The target was a bacterial anti-sigma factor antagonist.

Target sequence: MEMTILRRNDRNGVVVAFLKGIVDGESAQMFEKKIIDLIAQEDKFFIINMSETEYITSAGLRSFLVIGKLLRGRRGRIAVSNFNESVGEVFKMMNFDSLFAMYTTEEEALGAICSPGPETTVY

Starting minibinder: MNKKELREKRLLKLVKELYEAIKDELEGMEKESEEFWKAVDGGNLEKAAKILRDFIKWFLSFQ

All structures and outcomes here were computed rather than measured, so real binding may differ.

The first candidate changed the binder's alanine 21 to glutamine and serine 61 to alanine, and was predicted to bind better. Position 21 kept its backbone hydrogen bond to the target's Arg62, while the longer side chain settled against Ser58, Ala59 and Arg62. The new alanine only grazed the target's Arg72. Either mutation may have helped, and both entered the working design.

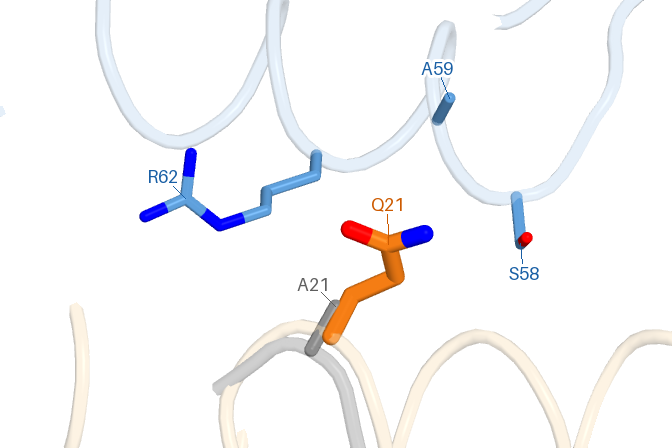
Alanine 21 (gray) to glutamine (orange), with the target's Ser58, Ala59 and Arg62 in blue. Only one of the repeated predictions is pictured each time, with dashes for its possible hydrogen bonds; the discussion ignores those that don't recur across predictions.

Mutating leucine 11 to phenylalanine and phenylalanine 62 to serine was predicted to be harmless. The ring at 11 reached the target's Met94 as well as Met93, and the serine added a hydrogen bond to Lys69. Contacts elsewhere came and went, and the working design stayed unchanged.

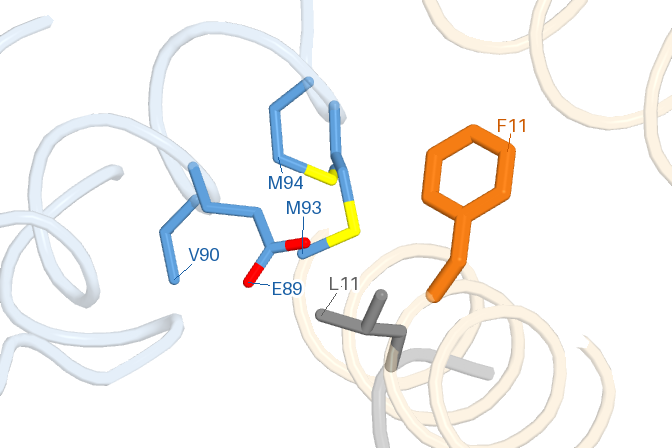
Leucine 11 to phenylalanine, beside the target's Met93 and Met94.

With leucine 11 to isoleucine and glutamine 63 to lysine, binding became less likely, by the model. Isoleucine added contact with the target's Glu89, but binder positions 62 and 63 both lost hold of Lys69, perhaps because the two lysines repelled each other. Neither mutation was kept.

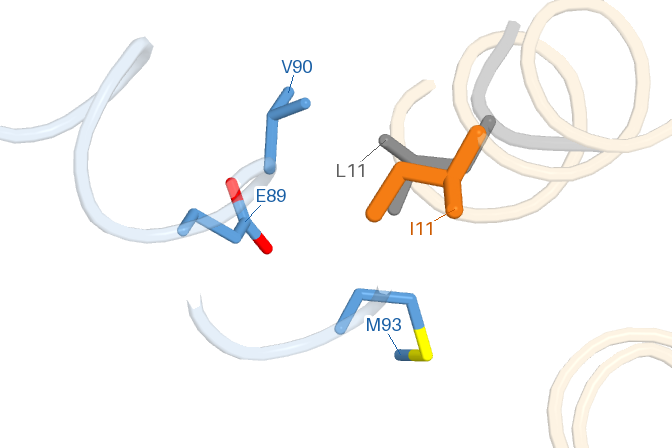
Leucine 11 to isoleucine, near the target's Glu89, Val90 and Met93.

Changing phenylalanine 59 to tyrosine and leucine 60 to valine left predicted binding about the same. Tyrosine lost the target's Val66, and the shorter valine gave up Leu65, Lys69 and Leu99, touching only Arg72. The contacts did not explain why this cost so little. The pair was set aside.

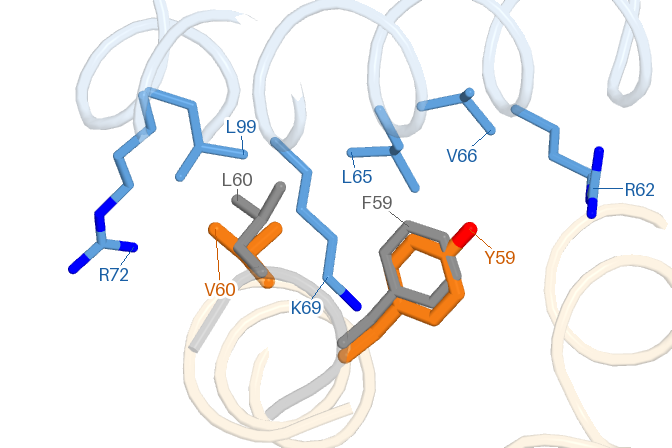
Phenylalanine 59 to tyrosine and leucine 60 to valine, with the target's Leu65, Lys69 and Arg72.

A candidate combining leucine 14 to glutamate with phenylalanine 59 to leucine was predicted to bind far worse and was dropped. Glutamate left the target's hydrophobic Leu61, Val90 and Met94, lying instead against Tyr55 and Thr57 and hydrogen bonding to the Ser58 backbone. Position 59 lost the target's Leu65 and Val66. Giving up nonpolar contact in both places probably outweighed the new bond.

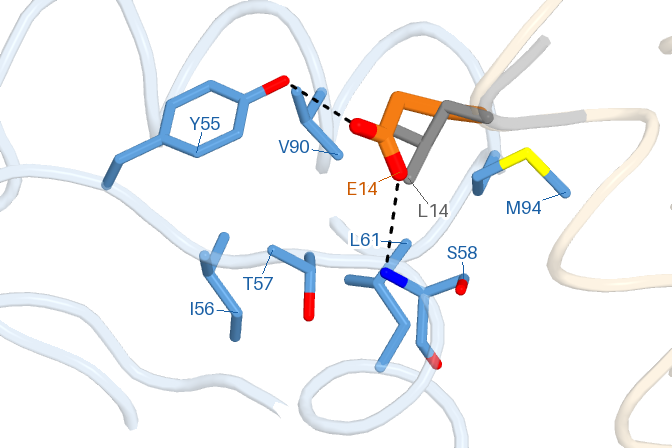
Leucine 14 to glutamate, among the target's Tyr55, Ser58, Leu61, Val90 and Met94.

Together, glutamate 17 to aspartate, arginine 53 to leucine and isoleucine 56 to methionine were predicted to be helpful. Position 17 still only brushed the target's Ser58. Leucine gave up arginine's hydrogen bond to the Met93 backbone but reached Ser98 and Leu99, while methionine kept Leu65 and exchanged Met94 for Phe96 and Leu99. Better coverage of this largely hydrophobic target patch was a plausible cause, and all three mutations were carried forward.

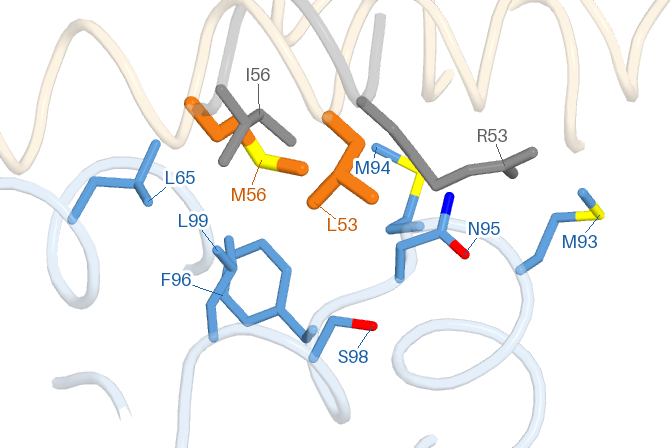
Arginine 53 to leucine and isoleucine 56 to methionine, facing the target's Leu65, Asn95, Phe96 and Leu99.

Next came arginine 7 to glutamate, arginine 10 to leucine and leucine 14 to alanine, a combination predicted to be harmful. Reversing the charge at 7 removed a salt bridge to the target's Glu89, and the small alanine lost Thr57 and Val90, though it gained Ser58 and Met94. Position 10 made no lasting contact either way. The candidate was discarded.

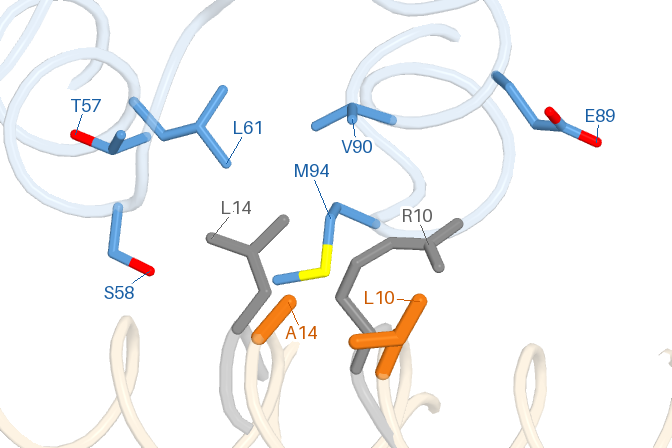
Arginine 10 to leucine and leucine 14 to alanine, with the target's Thr57, Glu89 and Val90.

Leucine 18 to lysine, paired with leucine 60 to valine, made binding far less likely, by the model, and was not kept. The binder could no longer be placed reliably, so its new contacts were unknown. Valine at 60 had been tolerated earlier, which cast suspicion on the lysine: it put a charge where leucine had nestled against the target's Leu61, Met94 and positively charged Arg62.

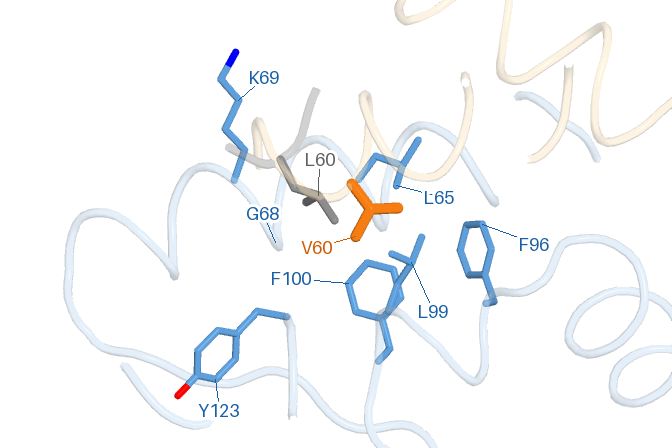
Leucine 60 to valine, overlaid on the working design's pose near the target's Leu65, Lys69 and Leu99.

The candidate carrying leucine 11 to tryptophan and alanine 49 to glutamine was predicted to bind better. Where leucine had touched only the target's Met93, the broad indole ring spanned Glu89, Val90 and Met93. Glutamine hydrogen bonded to the Met93 backbone, replacing a bond from the binder's backbone to Asn95. Their contributions could not be separated, and both joined the working design.

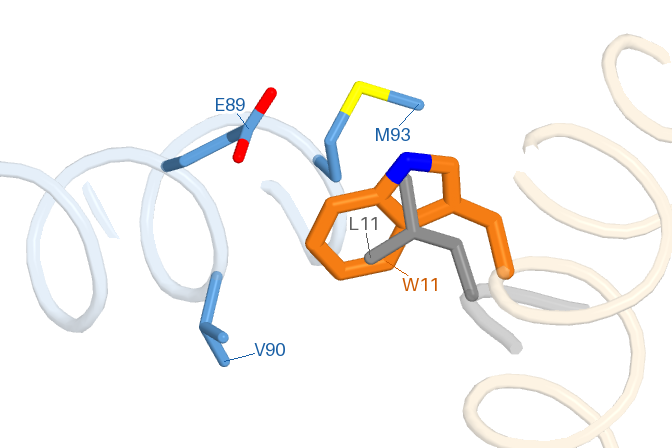
Leucine 11 to tryptophan, against the target's Glu89, Val90 and Met93.

Predicted binding hardly moved with leucine 14 to isoleucine and tryptophan 58 to alanine. Isoleucine lost the target's Ser58 and Val90 but kept Met94, so staying hydrophobic may have sufficed. Binder position 58 had no stable target contact before or after. Neither mutation was adopted.

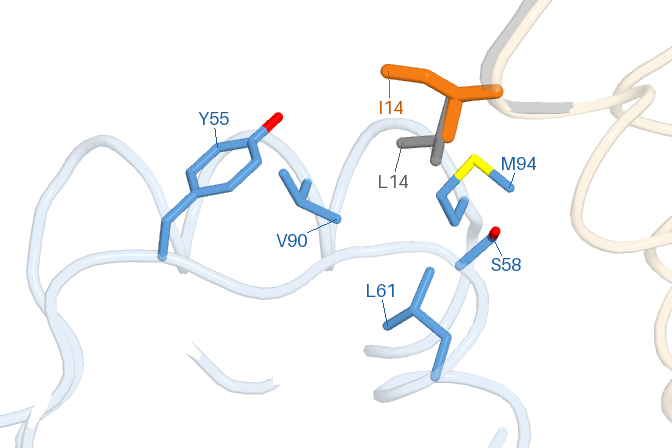
Leucine 14 to isoleucine, near the target's Ser58, Val90 and Met94.

Mutating tryptophan 11 to phenylalanine and leucine 45 to alanine was predicted to be harmful. The smaller ring gained the target's Met94 but lost Glu89 and Val90. Position 45 lost its faint touch on Met93, and the binder's Gln49 lost its hydrogen bond there. Either mutation could have loosened this region, and the working design stood.

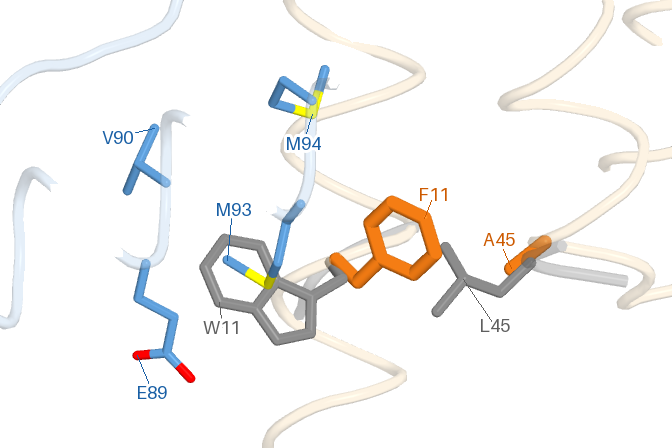
Tryptophan 11 to phenylalanine and leucine 45 to alanine, around the target's Glu89, Val90, Met93 and Met94.

Tryptophan 11 to phenylalanine, now with leucine 52 to methionine and leucine 60 to isoleucine, was predicted to be harmless but was not retained. Phenylalanine held only the target's Met93, position 52 still skimmed Met94, and isoleucine kept Leu65 and Leu99 while losing Gly68 and Lys69. This tolerance suggested that alanine at 45 had contributed to the previous setback.

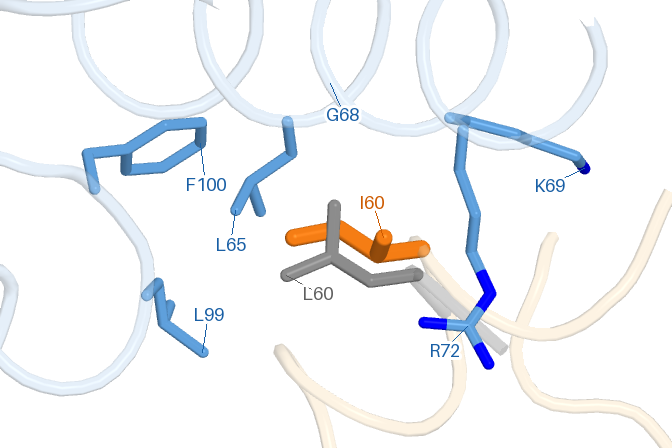
Leucine 60 to isoleucine, with the target's Leu65, Gly68, Lys69 and Leu99.

After aspartate 17 to asparagine and isoleucine 22 to tyrosine, the binder was predicted to bind far worse. Position 17 remained marginal, while tyrosine pressed against the target's Arg62 and Leu65, which isoleucine had only grazed. The binder's Leu18 lost the target's Phe96, but the contacts did not explain so large a drop. Both mutations were discarded.

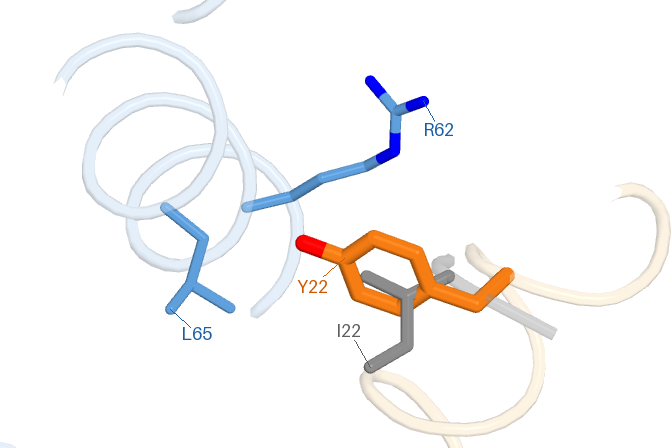
Isoleucine 22 to tyrosine, beside the target's Arg62 and Leu65.

By the model, a candidate with leucine 60 to glutamate and glutamine 63 to glutamate was less likely to bind. Position 60 gained a salt bridge to the target's Arg72 and a hydrogen bond to the Lys69 backbone but lost Gly68 and Leu99, and position 63 lost its slight contact with Lys69. The polar gains may not have repaid the cost of drawing a charge out of water. The pair was dropped.

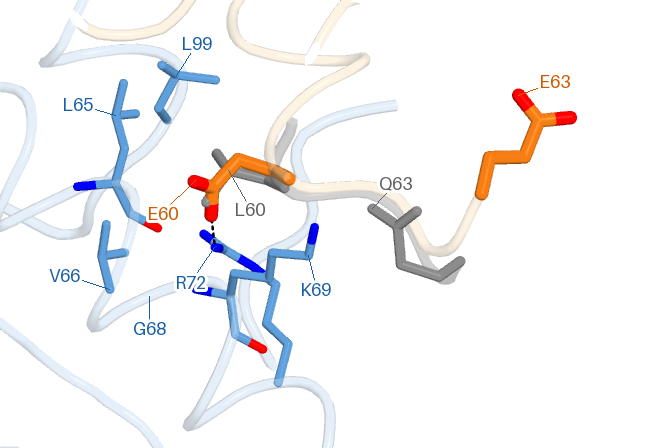
Leucine 60 and glutamine 63, each to glutamate, near the target's Lys69, Arg72 and Leu99.

Glutamine 21 to valine with methionine 56 to glutamate was predicted to be neutral, leaving the working design in place. Valine preserved the contacts with the target's Ser58 and Arg62, including the backbone hydrogen bond, which needs no particular side chain. Glutamate lost Phe96 but kept Leu65 and Leu99, and a new hydrogen bond to the target's Asn95 perhaps compensated.

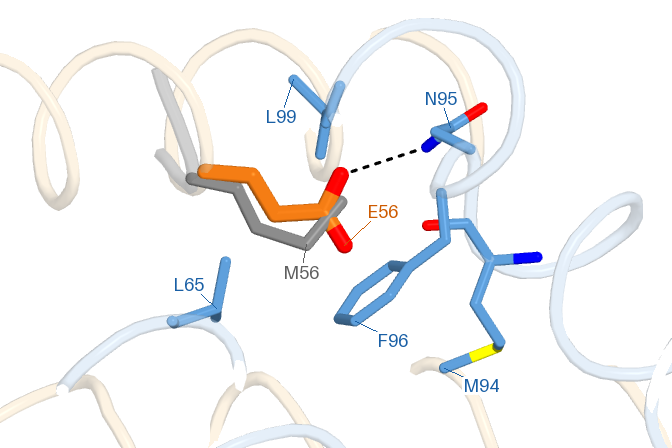
Methionine 56 to glutamate, among the target's Leu65, Asn95, Phe96 and Leu99.

Changing leucine 18 to valine and glutamine 63 to isoleucine left binding about as likely, by the model. Valine traded the target's Arg62 and Phe96 for Ser58 but retained Leu61 and Met94, probably the more important hydrophobic partners. Isoleucine made no persistent contact. Neither mutation went forward.

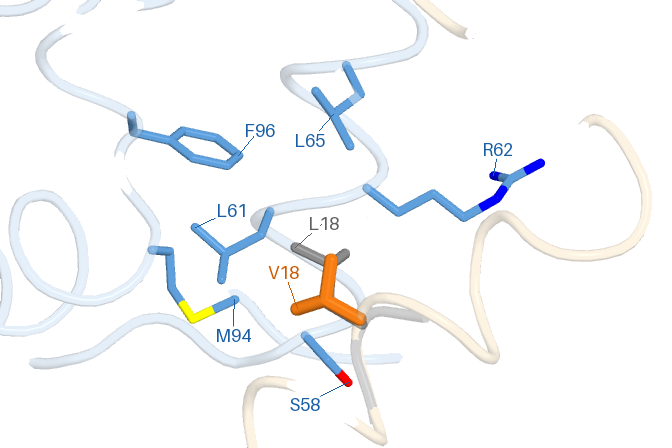
Leucine 18 to valine, with the target's Ser58, Leu61, Arg62, Met94 and Phe96.

Combining arginine 10 to leucine, tryptophan 11 to phenylalanine and leucine 60 to isoleucine gave a candidate predicted to bind worse, which was not kept. Position 10 gained the target's Met93, but position 11 lost Glu89 and Val90, and position 60 exchanged Gly68 and Lys69 for Tyr123. The latter two mutations had been tolerated alongside methionine at 52, so removing the arginine may have mattered, although it had made no steady target contact.

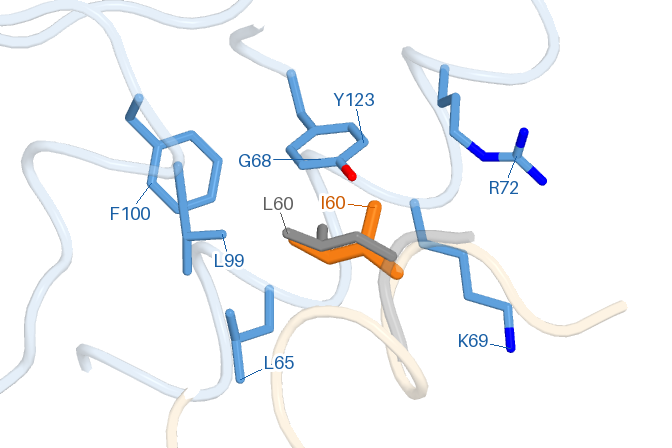
Leucine 60 to isoleucine, near the target's Leu65, Leu99 and Tyr123.

The best design overall carried Trp11, Asp17, Gln21, Gln49, Leu53, Met56 and Ala61, and was predicted to bind far better than the starting one.

Final sequence: MNKKELREKRWLKLVKDLYEQIKDELEGMEKESEEFWKAVDGGNLEKAQKILLDFMKWFLAFQ

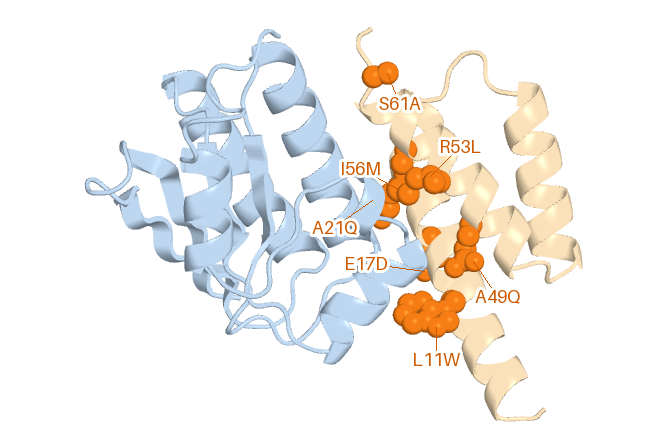
The final complex, with the target pale blue, the binder pale orange and the mutated side chains as orange spheres.

The predictions favored a largely hydrophobic face built from the binder's first and third helices. On the first, that meant a large aromatic at 11 over the target's Val90 and Met93, and aliphatic side chains at 14, 15 and 18 around Met94. On the third, it meant leucine at 53, methionine at 56, an aromatic at 59 and an aliphatic residue at 60, together covering the target's Leu65, Lys69, Phe96 and Leu99, though 56 also tolerated glutamate. Polar links bordered this face: binder Arg7 to target Glu89, binder Gln49 to the Met93 backbone, and the backbone at 21 to Arg62.

The predictions disfavored candidates with charge at 14, 18 or 60, glutamate at 7, leucine at 10, tyrosine at 22, lysine at 63, or alanine at 14 or 45. Each came with other mutations, so these individual preferences remained inferences.